The target was the DNA mismatch repair protein MutT from Actinomycetota, or possibly one domain of it: MTPAARRLGAPRAVRVCAGVGGRPLEVEGSEISAVRESWLVEDSWWSEQPLRRRYWELVTIEGGDLVVFRDLVGGGWFRHR

The starting design was an 83-residue minibinder: HRSAREILRETMRAARKYPNPPQVIIPISKKESEEFKRFMKEEPIEIEELRKVLEKENFKIVLIESEGSKSHYVLLRKIPKNQ

Structure prediction before any mutation:
């Protein structure tokens, strides 16, 4: 495993603790104080490799902003890059 | 009162008119979004022609649904080939 290989455009997997309705409550140990916005993105839904992602723009209790998404096809959570 | 074909035509027109990376957002209703999504899945011959145009020009068509505003969009944007 090389540390640089995963930054070749692939989103980074992150740990998210989610609550009711899949709303993120904690991301990589940072508690979420607010959700600024959430949106669904669909691409290639007509193909054998559909993309379906639920994006979340979040504010931590420290006031920092971050965007994560859940891959609705595979179920994992990722940091947007 | 736009049909899926009219939305497709509008999208194709934008892709051909703006060859450099335009950010074209075509607002659609929820009903139009569902019909557009179904149309693109069920009409592979017409969609194949659209895919070839988008691929040649390095454009991607994306469907976006904003939860807060309940708004739906077709987004056309240019995608770098190596990204």
């Amino acid at each position: 495993m090389t540390p640089a290989a995963r930054r070749l455009g692939a989103p980074r997997a992150v740990r998210v603790c989610a609550g009711v309705g899949g709303r993120p409550l904690e991301v990589e140990g940072s508690e979420i104080s607010a959700v600024r916005e959430s949106w669904l993105v669909e691409d290639s839904w007509w193909s054998e490799q559909p993309l379906r992602r639920r994006y979340w723009e979040l504010v931590t209790i420290e006031g920092g902003d971050l965007v994560v998404f859940r891959d609705l096809v595979g179920g994992g959570w990722f940091r947007h890059r | 009162h736009r049909s899926a074909r009219e939305i497709l035509r509008e999208t194709m027109r934008a892709a051909r008119k703006y060859p450099n990376p335009p950010q074209v957002i075509i607002p659609i209703s929820k009903k139009e979004s569902e019909e557009f999504k179904r149309f693109m899945k069920e009409e592979p011959i017409e969609i194949e022609e659209l895919r070839k145009v988008l691929e040649k020009e390095n454009f991607k068509i994306v469907l976006i649904e904003s939860e807060g505003s309940k708004s739906h969009y077709v987004l056309l944007r240019k995608i770098p080939k190596n990204q």

The site comprised a target strand, Val35 to Asp43, and the following loop bearing Trp45 and Trp46. Binder residues Leu63, Glu65 and Glu67, in and just beyond its second strand, paired backbone to backbone with target Glu42, Leu40 and Ser38. Binder Phe36, Lys37, Met40 and Lys41 in the second helix, Ile47 in the third, and Ile61 and Leu63 in the strand gathered around the tryptophans.

All structures and outcomes here were computed rather than measured, with each effect judged by comparing how the modelled interfaces scored. Each round mutated the best design so far, called the template.

## Round 1: V62M

V62M improved predicted binding and was carried forward. In the binder's second strand, valine had only grazed target Val41, Glu42 and Asp43, whereas methionine settled against Val41 and Asp43. Its longer, flexible side chain probably covered surface that valine could hardly reach.

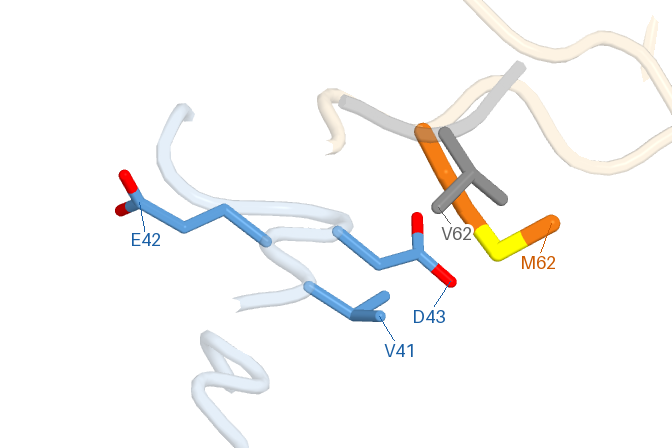
V62M beside target Val41, Glu42 and Asp43, with the old side chain gray, the new one orange and target residues blue. In every panel, a dashed line is a polar contact in that particular model; the discussion ignores those that don't recur across predictions.

## Round 2: S66W and G68K

Together, S66W and G68K scored above the template, and both were kept. In the binder's strand, Ser66 had hydrogen-bonded to target Glu37, while Trp66 lay against Glu37 and Trp39. In the adjoining loop, Gly68 had just brushed target Ser38. Lys68 hydrogen-bonded to the backbone of Val35 and Arg36, rested on Glu37 and bonded to it through its own backbone. Either mutation, or both, could have supplied the gain.

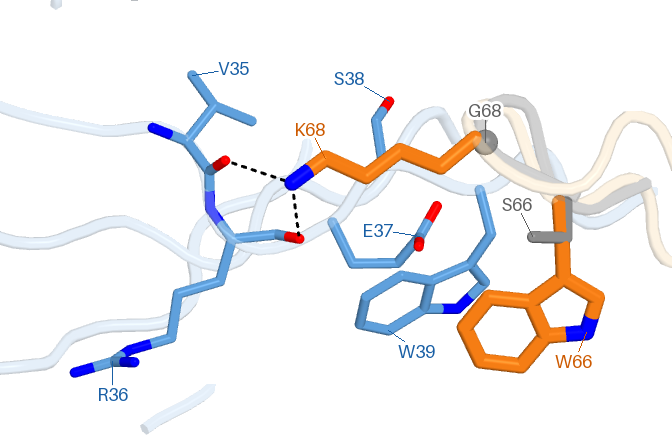
S66W and G68K with target Val35 through Trp39.

## Round 3: M40R

With M40R, predicted binding was greatly reduced, so Met40 stayed. Arginine in the second helix still touched target Trp45 and Trp46 and added a hydrogen bond to the Trp45 backbone, but binder Lys41 lost contact with Trp46. Partly burying a charge where methionine had sat may have cost more than the new bond returned.

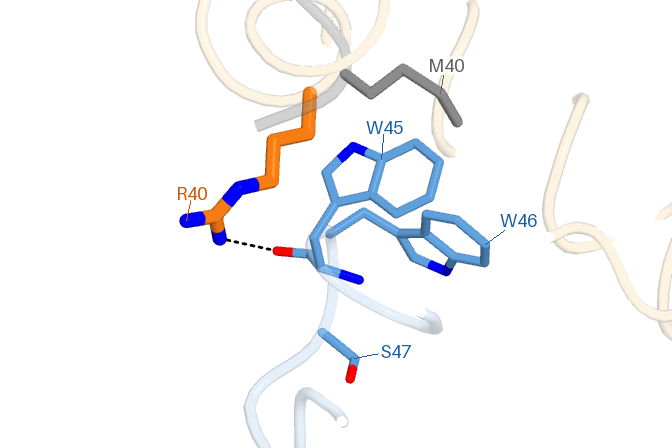
M40R with target Trp45, Trp46 and Ser47.

## Round 4: E67D

E67D left predicted binding essentially unchanged and was not adopted. The shorter loop residue preserved the backbone pairing with target Ser38 and the salt bridge to Arg54, trading a backbone hydrogen bond to Glu37 for a bond to Ser38. Binder Lys60 also stopped resting on target Asp43. Either acid seemed able to serve here.

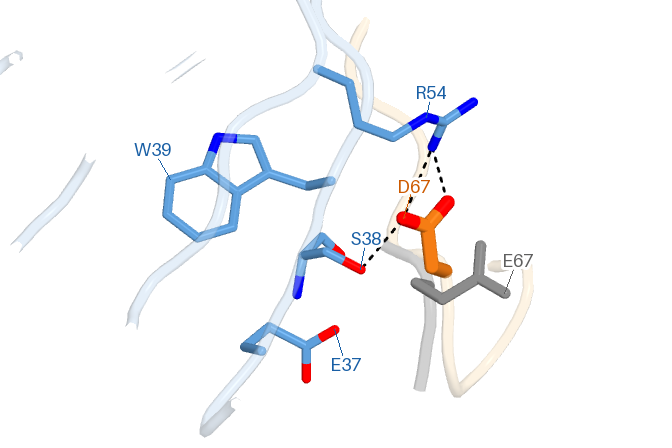
E67D with target Glu37, Ser38, Trp39 and Arg54.

## Round 5: L63V

The L63V variant scored about level with the template, which kept its leucine. Both strand residues paired with the backbone of target Glu42 and touched Trp45, so a smaller hydrophobic group apparently sufficed. Elsewhere, binder Arg51 reached target Trp46 and binder Ile64 reached Trp39, while binder Lys60 lost its packing against Asp43.

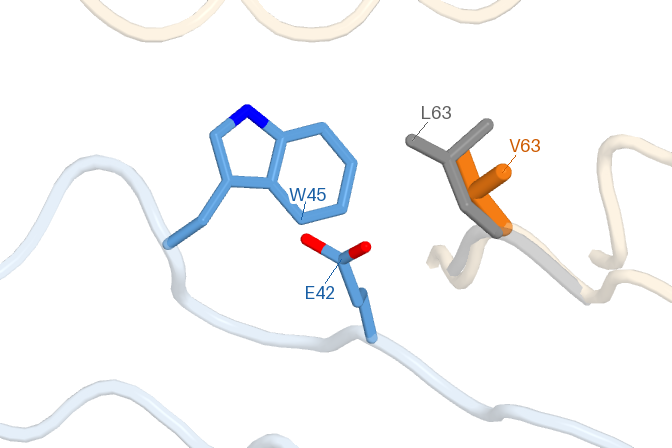
L63V with target Glu42 and Trp45.

## Round 6: I47R

I47R scored above the template and replaced it. This third-helix position lay against target Trp46 before and after. Binder Lys41 gained contact with target Trp45, and binder Lys60 ceased packing against Asp43. Arginine can lay its charged group over an aromatic ring, which might have helped, although the contacts alone did not settle the cause.

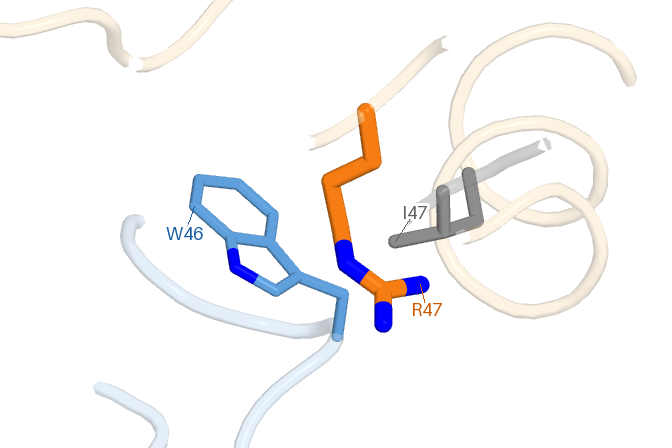
I47R with target Trp46.

## Round 7: I61K and E65L

Combining I61K with E65L sharply reduced predicted binding, and both were discarded. In the template's strand, Ile61 had touched target Trp46 and Glu65 had paired with the backbone of Leu40. The variant could not be placed reliably on the target, so its contacts were unknown. A lysine might have disrupted the hydrophobic packing near Trp46, but the mutations were not tested separately.

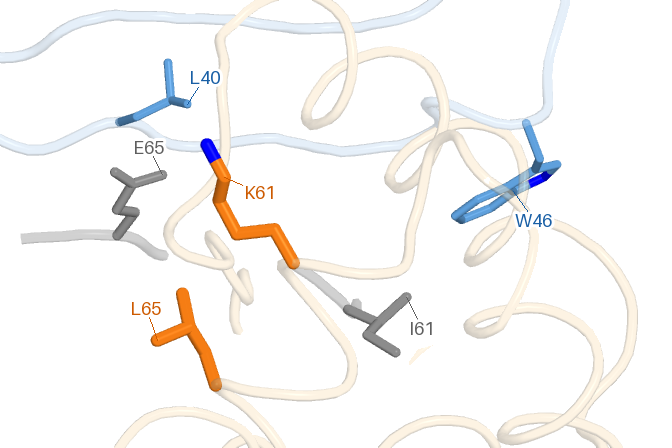
I61K and E65L laid onto the earlier design's pose, with target Leu40 and Trp46.

## Round 8: P21A

Predicted binding was about the same after P21A, and the template stood. Neither proline nor alanine at this binder loop position made a consistent contact with the target, which fit the lack of effect.

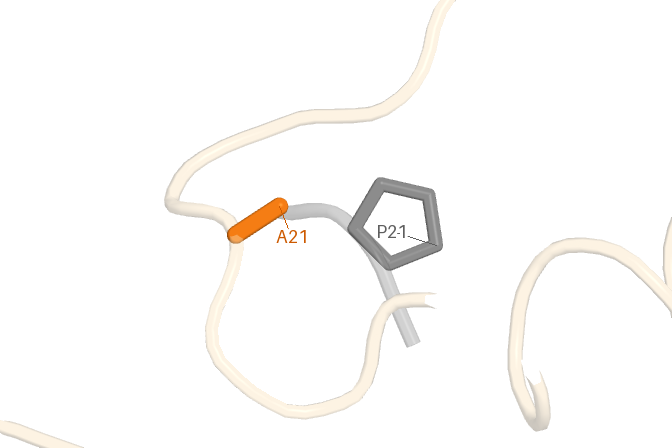
P21A, with no target residue close enough to be drawn.

## Round 9: F36M and K68R

The pair F36M and K68R scored far below the template and was dropped. Phe36 in the second helix had rested on target Trp45, which methionine scarcely reached, and binder Lys41 lost Trp46. In the binder loop, Arg68 kept lysine's hydrogen bond to the target Arg36 backbone but exchanged packing on Glu37 for a backbone hydrogen bond to it. Losing the aromatic contact with Trp45 was a plausible cause, though K68R could have contributed.

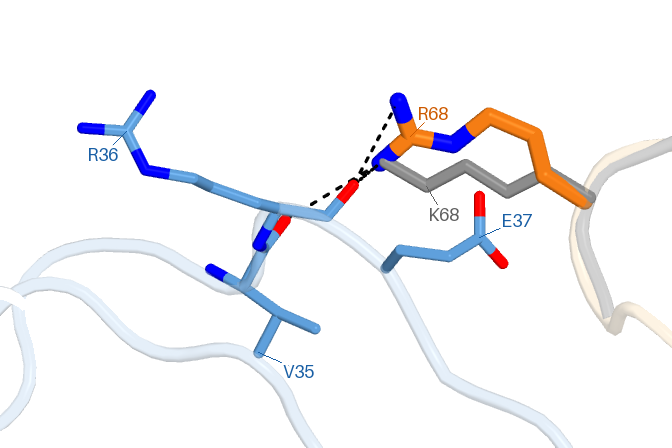
K68R with target Val35, Arg36 and Glu37.

## Round 10: R47Y and K68Y

R47Y with K68Y reduced predicted binding by a large margin, so neither was retained. Tyr47 touched target Trp46 as arginine had. Tyr68 spread across target Val35, Arg36 and Glu37 without lysine's bond to the Arg36 backbone, and both it and binder Glu67 made backbone hydrogen bonds to Glu37. Meanwhile, binder Lys41 lost target Trp45 and binder Met62 lost Val41. Accommodating one or both rigid rings may have disturbed the surrounding fit.

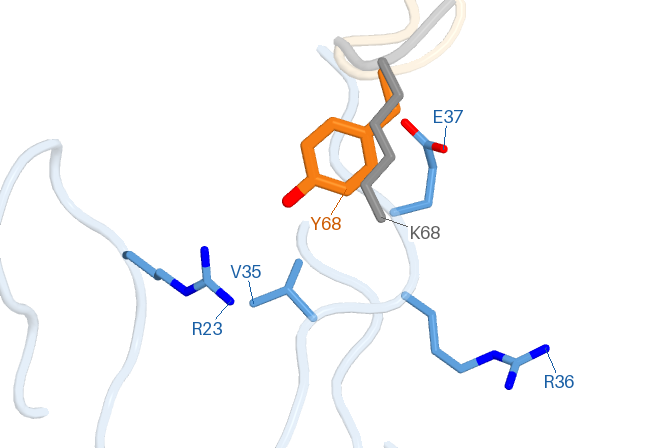
K68Y with target Arg23, Val35, Arg36 and Glu37.

## Round 11: K41L and K60H

A variant carrying K41L and K60H scored below the template, and both lysines stayed. Leu41 in the second helix still met both target tryptophans. In the strand, His60 touched and hydrogen-bonded to target Asp43, replacing a salt bridge, and binder Ile61 lost contact with Trp46. Weaker charge pairing or looser packing around Trp46 could each have accounted for the decline.

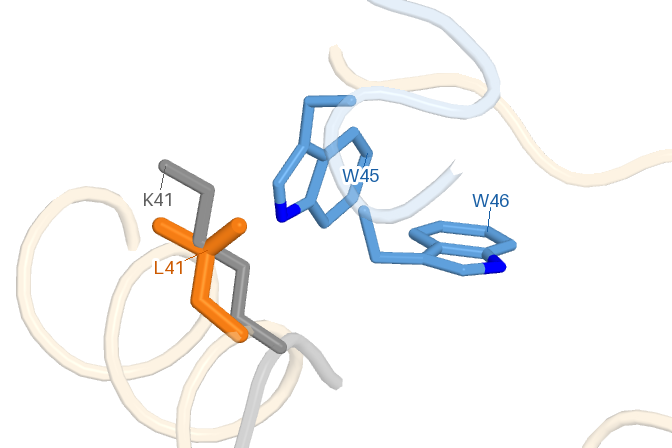
K41L with target Trp45 and Trp46.

## Round 12: M62F and W66R

M62F plus W66R made no appreciable difference to predicted binding and was not carried forward. Along the binder's strand, Phe62 covered target Val41 and Asp43 as methionine had. Arg66 kept tryptophan's contact with target Trp39 but not Glu37, which gained a hydrogen bond from the backbone of binder Glu67. Both positions appeared to accept other large side chains, unless opposing effects cancelled.

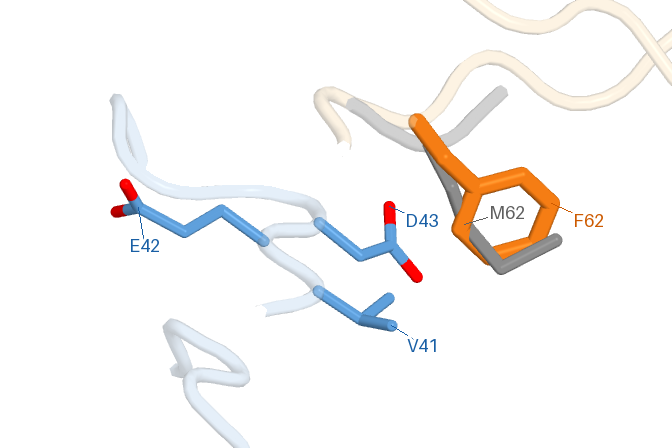
M62F with target Val41, Glu42 and Asp43.

## Round 13: L63R

L63R reduced predicted binding and was set aside. Arginine retained leucine's backbone pairing with target Glu42 and its contact with Trp45, and added packing and a salt bridge with Glu42. Since valine had been tolerated, this strand position probably preferred a nonpolar group beside Trp45, even with a salt bridge available.

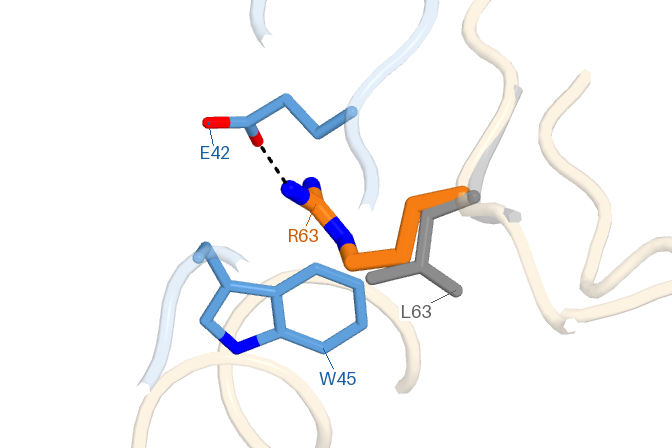
L63R with target Glu42 and Trp45.

## Round 14: P21A and R51L

When P21A was combined with R51L, predicted binding improved, and both entered the template. Loop position 21 again made no lasting target contact. In the third helix, Arg51 had lacked a steady partner, but Leu51 lay against target Trp46. Because P21A alone had been neutral, the gain most likely came from leucine adding hydrophobic cover to that ring.

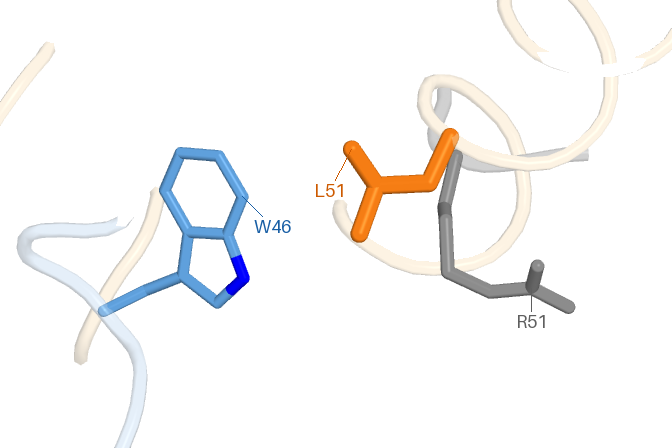
R51L with target Trp46.

## Round 15: E55K and E65A

E55K and E65A together scored on a par with the template and were not kept. Position 55 in the third helix had no consistent target contact with either charge. Ala65 paired with target Leu40 just as glutamate had, presumably because a bond between backbones asks little of the side chain.

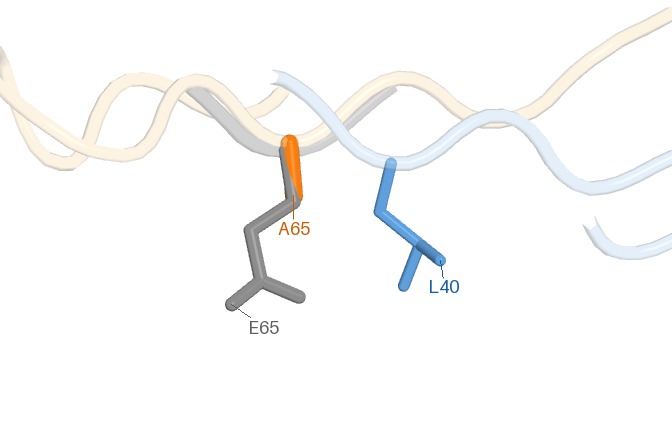
E65A with target Leu40.

## Round 16: E65R

After E65R, predicted binding was effectively unchanged, so Glu65 remained. Arginine held the backbone pairing with target Leu40 and also leaned on that residue, while binder Glu67 gained packing against target Arg54. These additions brought no evident benefit. The tolerance at position 65 suggested, without proving it, that I61K had been the damaging mutation in round 7.

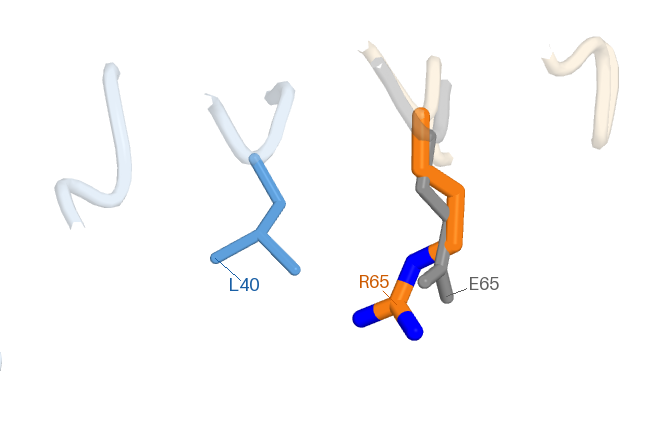
E65R with target Leu40.

## Round 17: K68Q and N82M

The loop mutations K68Q and N82M scored much like the template, which was left as it was. Gln68 gave up lysine's bond to the target Arg36 backbone and its packing on Glu37, instead hydrogen-bonding to Glu37 through its backbone. Position 82 had no steady target contact before or after. Lysine's particular contacts therefore seemed dispensable.

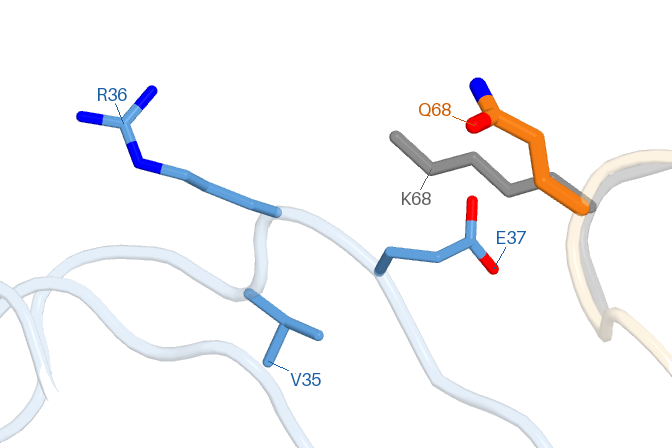
K68Q with target Val35, Arg36 and Glu37.

## The best design and what the target wants

The best design came from round 14, carried P21A, I47R, R51L, V62M, S66W and G68K, and scored far above the start with a confidently predicted interface: HRSAREILRETMRAARKYPNAPQVIIPISKKESEEFKRFMKEEPIEREELLKVLEKENFKIMLIEWEKSKSHYVLLRKIPKNQ

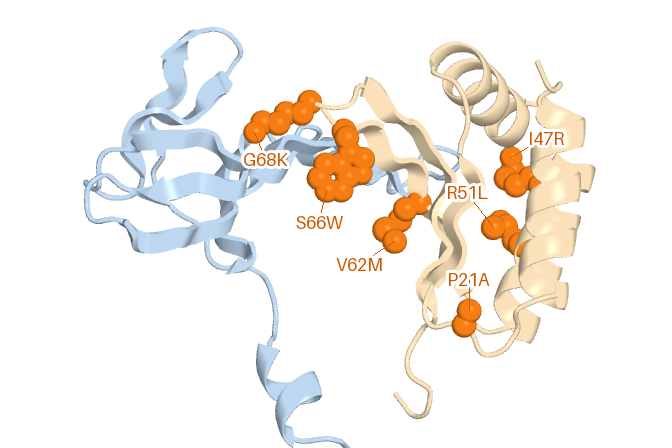
The whole final complex, with the target pale blue, the binder pale orange and side chains that differ from the start as orange spheres.

The predictions favored a binder that enclosed target Trp45 and Trp46. That meant aromatic Phe36 and hydrophobic Met40, Leu51 and Ile61, with leucine or valine at 63. The long, basic side chains of Lys37, Lys41 and Arg47 completed the enclosure, and binder Lys37 and Lys60 formed salt bridges to target Glu42 and Asp43.

Along the target strand, the favored designs kept backbone pairing through binder positions 63, 65 and 67, with a larger hydrophobic residue than valine at 62 to reach target Val41. They also had a large side chain at 66 against target Trp39 and lysine or glutamine at 68, although those choices were only tested in pairs. Position 65 accepted glutamate, alanine or arginine, and 67 accepted either acid.

The predictions argued against arginine at binder positions 40 and 63, despite the polar bonds it added. They also disfavored I61K with E65L, F36M with K68R, R47Y with K68Y, and K41L with K60H, where individual blame remained uncertain. Overall, they favored preserving the close, largely nonpolar fit around the tryptophans over adding polar contacts at its expense.